Redesigning a minibinder for a Microbacterium sigma factor domain protein

The target is an RNA polymerase sigma factor 70 region 4 type 2 domain-containing protein from unclassified Microbacterium.

Target sequence: MHRSPAEHKAVVYRRVFDENWPRVRRHLACFLDDADEVDELTAEVFVIAWKKLDPARPMGLTWFLRTAANKVRDANRRARSKDRALDALTRGLQHPSAGVDPLESLALRDALGSLNARERHVVVLTYWDDLTAGEVAEVLRCSQASVWTTLTRARAKLRRHLDATGGES

Starting minibinder: MTRRLARLFYPARLAGLVGDPEFVEAVAAASLEEAIRLIRARFRARGFSDDAVFTLLYGGLPPEERDEFRRVWRRLRREWARA

Co-folded model of the target and the binder:
């Protein structure tokens, strides 16, 4: 007995879900400080995916991360708070098992605050999401050269900021 | 509440999980908790994880019903973790 088109779409969706859900949730958790809000936005991303899924050409990780990034941007704009995004990002750098010193957390938060929004986004996609420059370019819809330039500038700002706080050693 | 839960069948109908009128009628008549249990059983039988079931059902609800759904889901999730 062959599957109906709806049954086939559901089989493909289950696969797409299993492959991408942990990455989307992790990405959102880096930007949001409320687990319920992470669950809410994760669900919204996957509802969009369900509605748009072409079983013959399922979307991939970069589609999911772009969609998640748009949801975070909209959520933070509604809250009218840049500090919320910086707090979440700083918390994402502190692995629960790492035991990061609170003073180091403040220095890191200040350093990340020196980056513009684009620079922070490139940093998160590169270091938290482990994307290649090509994949980051795909998520952000820009050239790979632009990603490299942005990342180089971001690293320089971070190094200068952290050197200024730790240059007394 | 029950009528809005019938709308949750749209993803399940598209997945081919609810083809029989008897099941649809049972869910439509059920409390939220009972409806979740019935639908979850069908999704789980098809290999969907609990995270996938939550995501599909939660995302299918109108915003005003999501808080109650989440509260019931969390209680049930703890119950399933003990089993």
């Amino acid at each position: 007995m062959h599957r109906s088109p709806a049954e086939h779409k559901a089989v493909v969706y289950r696969r797409v879900f299993d492959e991408n859900w942990p990455r989307v949730r992790r990405h959102l958790a880096c930007f949001l400080d409320d687990a319920d809000e992470v669950d809410e936005l994760t669900a919204e991303v996957f509802v969009i995916a369900w509605k748009k899924l072409d079983p013959a050409r399922p979307m991939g990780l970069t589609w999911f991360l772009r969609t998640a990034a748009n949801k975070v941007r909209d959520a933070n704009r509604r809250a009218r708070s840049k500090d919320r995004a910086l707090d979440a990002l700083t918390r994402g750098l502190q692995h629960p098992s790492a035991g990061v010193d609170p003073l180091e957390s403040l220095a890191l938060r200040d350093a990340l605050g020196s980056l513009n929004a684009r620079e922070r986004h490139v940093v998160v996609l590169t270091y938290w999401d482990d994307l290649t420059a090509g994949e980051v370019a795909e998520v952000l819809r820009c050239s790979q050269a632009s990603v490299w330039t942005t990342l180089t500038r971001a690293r320089a700002k971070l190094r200068r900021h952290l050197d200024a706080t730790g240059g007394e050693s | 509440m029950t009528r809005r839960l019938a709308r949750l069948f749209y993803p399940a109908r598209l997945a081919g999980l609810v083809g029989d009128p008897e099941f649809v009628e049972a869910v439509a008549a059920a409390s939220l908790e009972e409806a979740i249990r019935l639908i979850r059983a069908r999704f789980r039988a098809r290999g969907f994880s609990d995270d996938a079931v939550f995501t599909l059902l939660y995302g299918g609800l109108p915003p005003e019903e999501r808080d109650e759904f989440r509260r019931v889901w969390r209680r049930l999730r703890r119950e399933w973790a003990r089993a």

Every structure and binding outcome here comes from computation, and none has been measured.

With methionine in place of the binder's Arg70, the first design is a predicted step back from the start. Arg70 rests against the target's Asp36, whereas the variant cannot be placed with confidence. This acidic spot may prefer a positive neighbor.

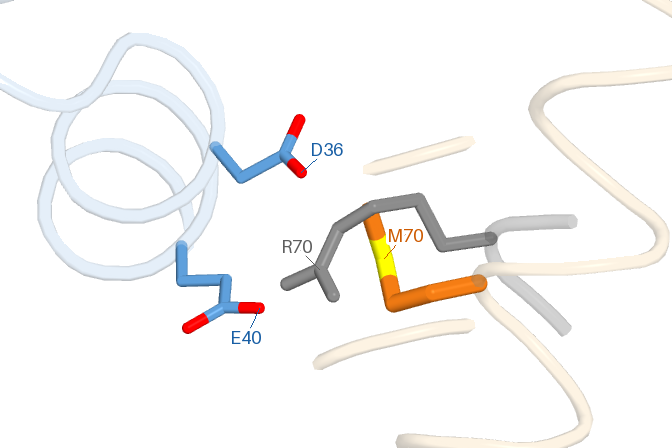
Methionine (orange) in place of Arg70 (gray), with target Asp36 and Glu40 (blue). These views use one predicted model apiece and draw its polar contacts as dashes; only those that persist from model to model count as bonds in the text.

Where arginine replaces Leu38, tryptophan replaces Phe48 and glutamine replaces Asp51, predicted affinity slips. Originally Phe48 meets target Ala10 and Arg14, Asp51 meets target Phe17 and Trp21, and Leu38 has no stable partner. No reliable complex emerges, and no single substitution can be blamed.

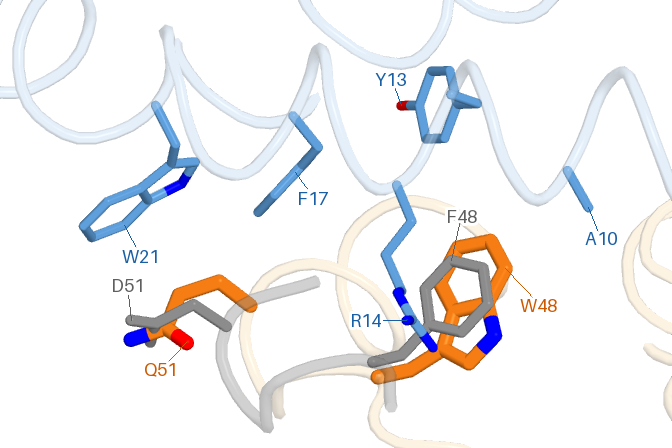
Tryptophan and glutamine in place of Phe48 and Asp51, with target Ala10, Arg14, Phe17 and Trp21.

Leucine in place of both Arg13 and Tyr58, with glutamine in place of Asp51, is predicted to enhance affinity greatly, and this design becomes the current lead. Leu13 reaches target Trp50, which Arg13 did not hold, while binder Leu14 lets go of it. Gln51 keeps the contacts with target Phe17 and Trp21. Leu58 adds target Asp39 to the tyrosine's partners, Glu40 and Ala43. Target Glu40 also gains a salt bridge to binder Arg70, though binder Asp67 now sits close by. Better packing and charge pairing may both contribute.

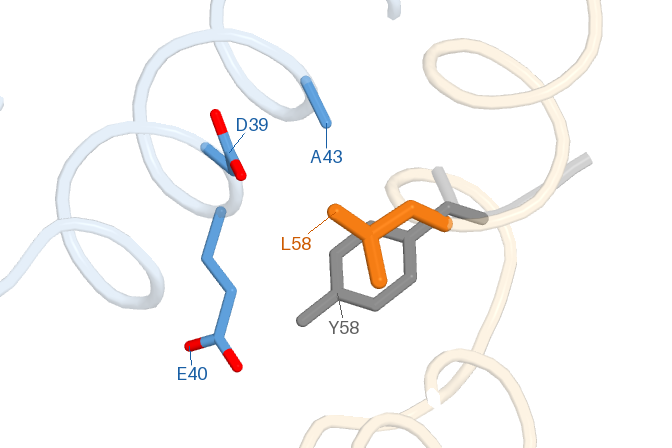
Leucine in place of Tyr58, with target Asp39, Glu40 and Ala43.

Methionine in place of Leu58 is a large predicted regression from the current lead. It keeps target Glu40 and Ala43 but loses Asp39, suggesting that leucine's shape fits this helix surface better than a flexible, unbranched chain.

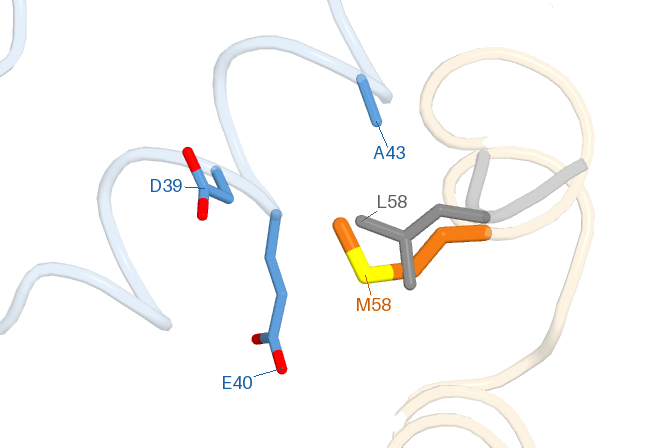
Methionine in place of Leu58, with target Asp39, Glu40 and Ala43.

Where alanine replaces Asp67, modelled affinity is roughly preserved, and the lead stands. A negative charge near target Glu40 disappears, so that repulsion apparently costs little.

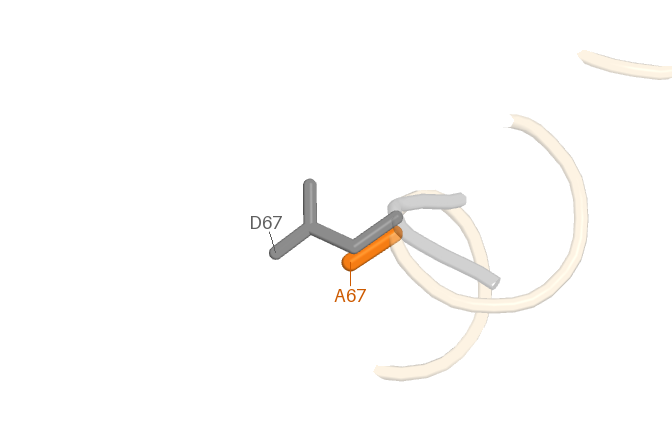
Alanine in place of Asp67, with no target residue near enough to show.

Leucine in place of Arg70 is computed to reduce affinity sharply. It still leans on target Asp36 but cannot form arginine's salt bridges to Asp36 and Glu40. As with methionine here, the missing charge is the likely cause.

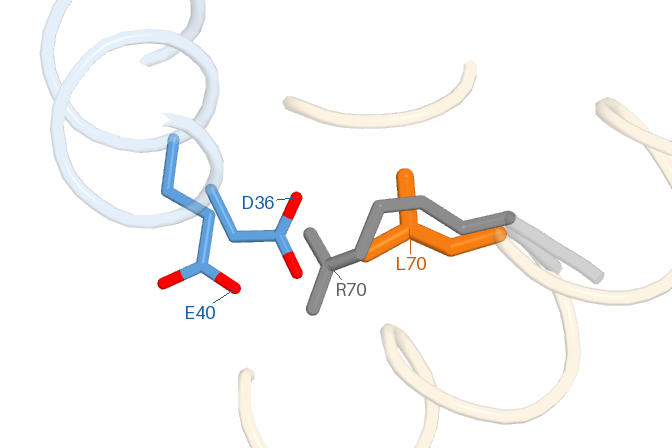
Leucine in place of Arg70, with target Asp36 and Glu40.

Valine in place of Gly60 is a predicted improvement and is carried forward. Both residues only graze target Val47, and binder Arg74 loses its salt bridge to target Asp36, so the contacts do not explain the gain. Replacing a flexible glycine may steady the helix.

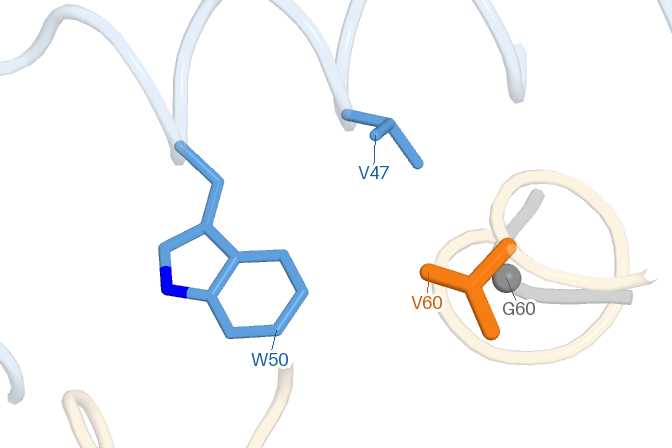
Valine in place of Gly60, with target Val47 and Trp50.

Where alanine replaces Tyr10, isoleucine replaces Leu17 and aspartate replaces Ala29, expected affinity climbs, giving a new lead. Binder positions 10 and 29 make no lasting contact before or after, and Ile17 meets target Ala10 and Trp50 just as leucine did. Binder Phe48 loses target Ala10. None of this clearly accounts for the improvement.

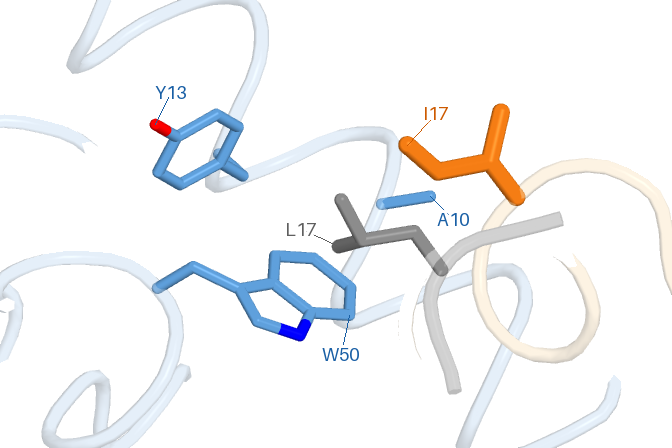
Isoleucine in place of Leu17, with target Ala10, Tyr13 and Trp50.

Tyrosine in place of both Leu13 and Leu58, with arginine in place of Gln51, is predicted to weaken binding. The tyrosines keep the leucines' partners, and Arg51 touches target Phe17 as well as Trp21. However, binder Arg70 loses its salt bridge to target Glu40, which may outweigh the added packing.

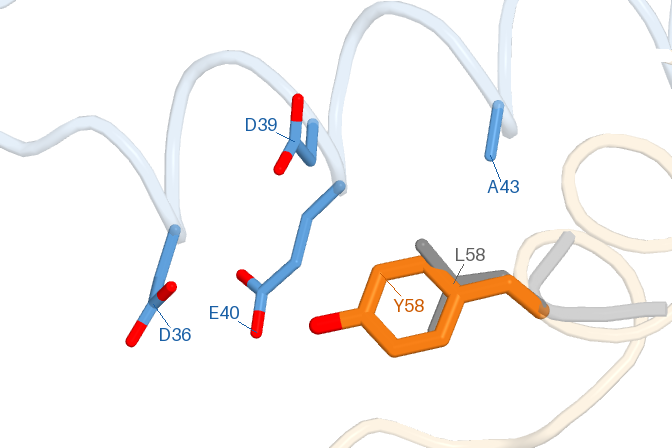
Tyrosine in place of Leu58, with target Asp36, Asp39, Glu40 and Ala43.

Valine in place of Leu13 brings little predicted change and is not kept. The shorter side chain no longer holds target Trp50, and binder Ile17 loses target Ala10, so neither contact seems essential.

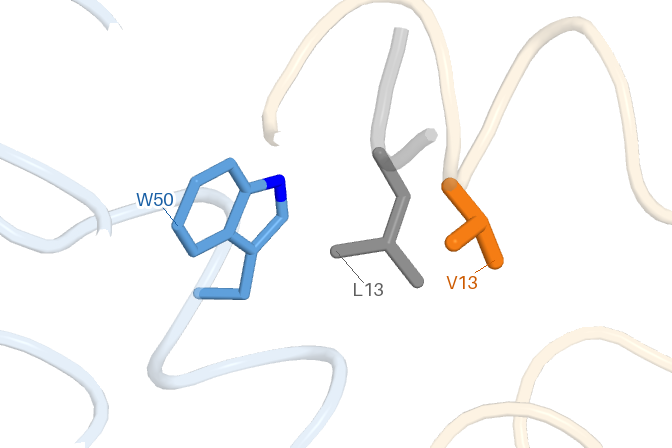
Valine in place of Leu13, with target Trp50.

Where arginine replaces both Ala12 and Gln51, and leucine replaces Ile17, computed affinity holds about level, leaving the lead unchanged. Yet the binder docks differently. Its residue 17 moves from target Ala10 and Trp50 to Tyr13, Arg14 and Phe17. Residue 51 leaves target Trp21 for Asp36 and a salt bridge with Glu40, and residue 12 stops brushing target Trp50. Similar outcomes can hide different interfaces.

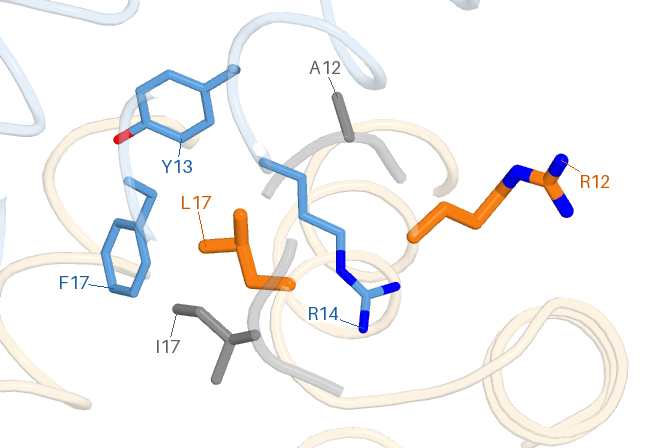
Leucine and arginine in place of Ile17 and Ala12, with target Tyr13, Arg14 and Phe17, the old binder overlaid on the new pose.

Lysine in place of Ile17 is expected to lower affinity. Isoleucine lies against target Ala10 and Trp50, while lysine finds no consistent partner. A charged tip probably suits this nonpolar patch less well than isoleucine or leucine does.

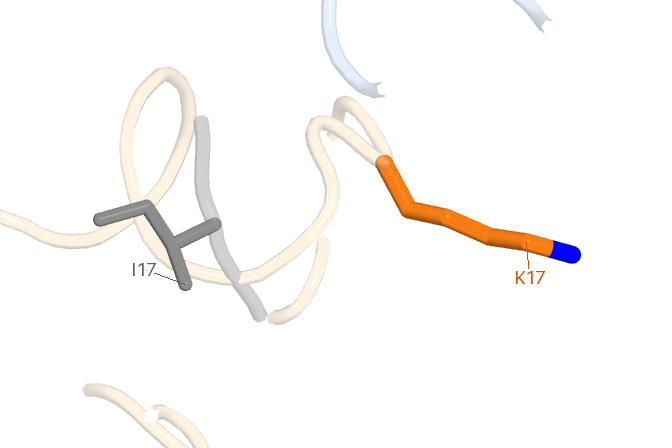
Lysine in place of Ile17, the old binder overlaid on the new pose, with no target residue near enough to show.

Tyrosine in place of Leu13, isoleucine in place of Leu58 and methionine in place of Arg70 make a large predicted regression. The lead uses these positions to reach target Trp50 and the acidic stretch around Glu40, but the variant's placement is uncertain. Losing Arg70 is a plausible contributor, since that also hurts on its own.

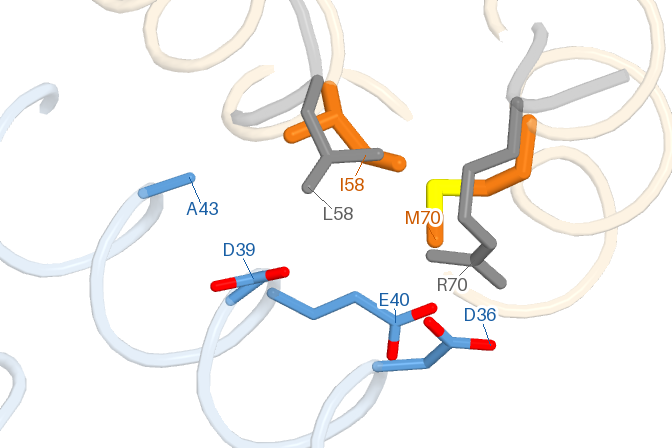
Isoleucine and methionine in place of Leu58 and Arg70, with target Asp36, Asp39, Glu40 and Ala43.

Where isoleucine replaces Leu13, predicted affinity barely moves, and leucine stays. Either side chain sits against target Trp50, consistent with a position that accepts several branched, nonpolar shapes.

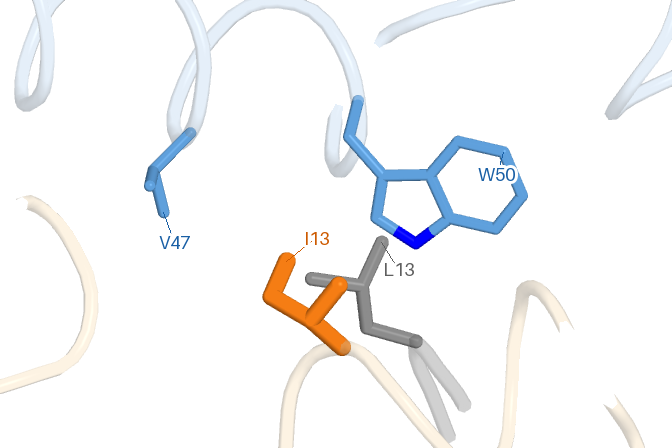
Isoleucine in place of Leu13, with target Val47 and Trp50.

Glutamine in place of Arg46, leucine in place of Phe48 and phenylalanine in place of Leu56 are modelled as strongly reducing affinity. Residue 46 trades a salt bridge with target Glu7 for a glancing touch on Ala10. Residue 48 keeps target Arg14 but loses Tyr13, and residue 56 also leaves Tyr13, only skimming target Val47. The lost charge pair, the lost ring packing or both could be responsible.

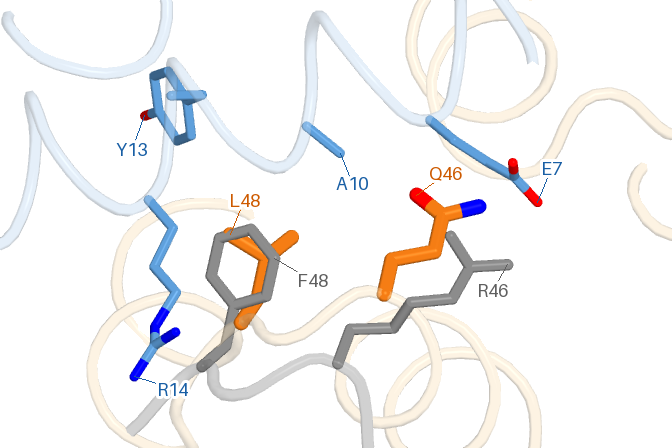
Leucine and glutamine in place of Phe48 and Arg46, with target Glu7, Ala10, Tyr13 and Arg14.

With tyrosine in place of both Leu13 and Leu58, and leucine in place of Phe43, the design is predicted to fall far behind the current lead. No trustworthy complex shows what becomes of the old leucines' contacts around target Trp50 and Ala43. Phe43 has no regular target partner, so any effect there may act through the binder's fold.

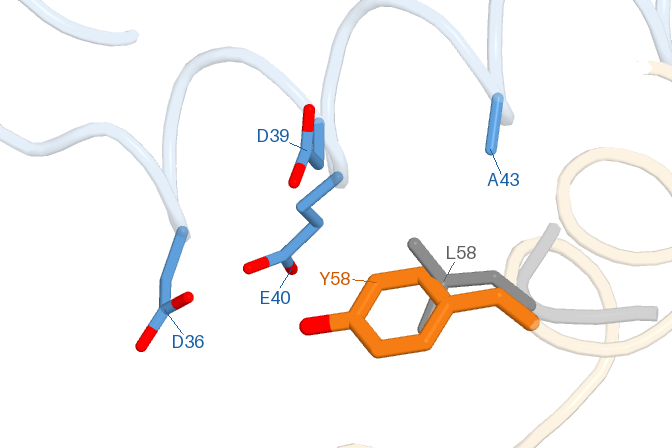
Tyrosine in place of Leu58, with target Asp36, Asp39, Glu40 and Ala43.

Where tyrosine again replaces Leu13 and Leu58, now with phenylalanine in place of Gln51, expected affinity drops steeply. Gln51 lies against target Trp21 in the lead, but the new arrangement is too uncertain to read. Every design with this tyrosine pair fares worse, although the pair is never tested alone.

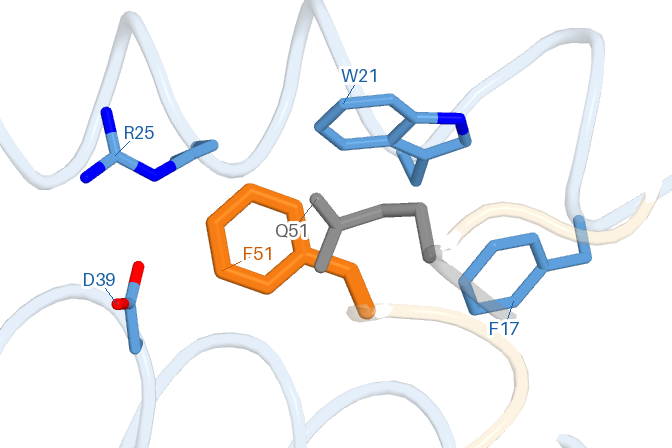
Phenylalanine in place of Gln51, with target Phe17, Trp21, Arg25 and Asp39.

Valine in place of Thr55, isoleucine in place of Val60 and tyrosine in place of Arg66 are predicted to weaken binding severely, with no dependable docking. Valine lacks the hydroxyl with which threonine can hydrogen-bond to target Trp21, and tyrosine cannot reproduce Arg66's salt bridges to target Glu40 and Glu44. Val60 only grazes target Val47, so the polar losses are likelier causes, though neither is isolated.

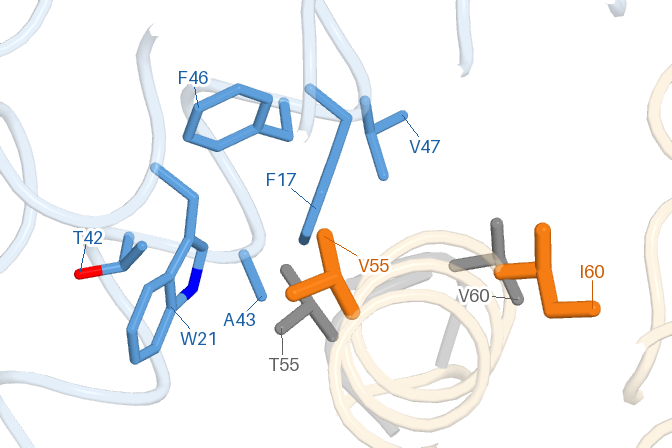
Valine and isoleucine in place of Thr55 and Val60, overlaid on the earlier pose, with target Phe17, Trp21, Ala43 and Val47.

The best design overall carries Ala10, Leu13, Ile17, Asp29, Gln51, Leu58 and Val60. It is predicted to bind far better than the start, with a confidently modelled interface.

Final sequence: MTRRLARLFAPALLAGIVGDPEFVEAVADASLEEAIRLIRARFRARGFSDQAVFTLLLGVLPPEERDEFRRVWRRLRREWARA

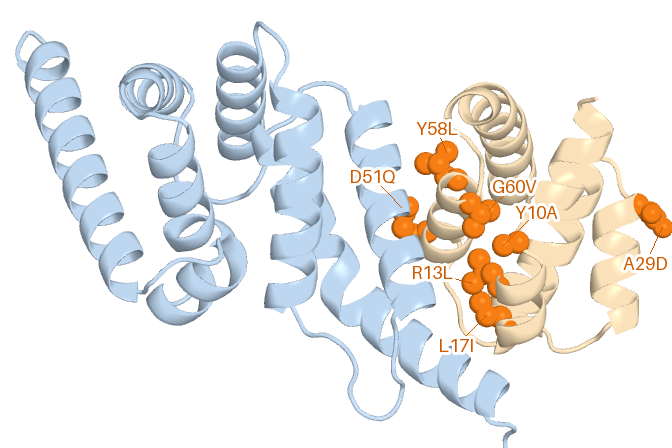
The final complex, with the target pale blue, the binder pale orange and the substituted side chains as orange spheres.

The predictions favor a binder that meets the target's Asp36, Glu40 and Glu44 with positive charge, supplied by Arg66 and Arg70, and sets Leu58 against target Asp39, Glu40 and Ala43. Arg70 and Leu58 have the clearest support, since replacing either alone is very costly. Near target Trp50, branched nonpolar side chains are favored at binder positions 13 and 17, with some freedom at 13. Valine is preferred to glycine at 60.

Less directly, the grouped substitutions favor keeping binder Phe48 and Leu56 on target Tyr13, binder Arg46 paired with target Glu7, and binder Thr55 against target Phe17 and hydrogen-bonded to Trp21. The predictions argue against nonpolar residues at binder position 70, methionine at 58, lysine at 17, and tyrosines at 13 and 58 together.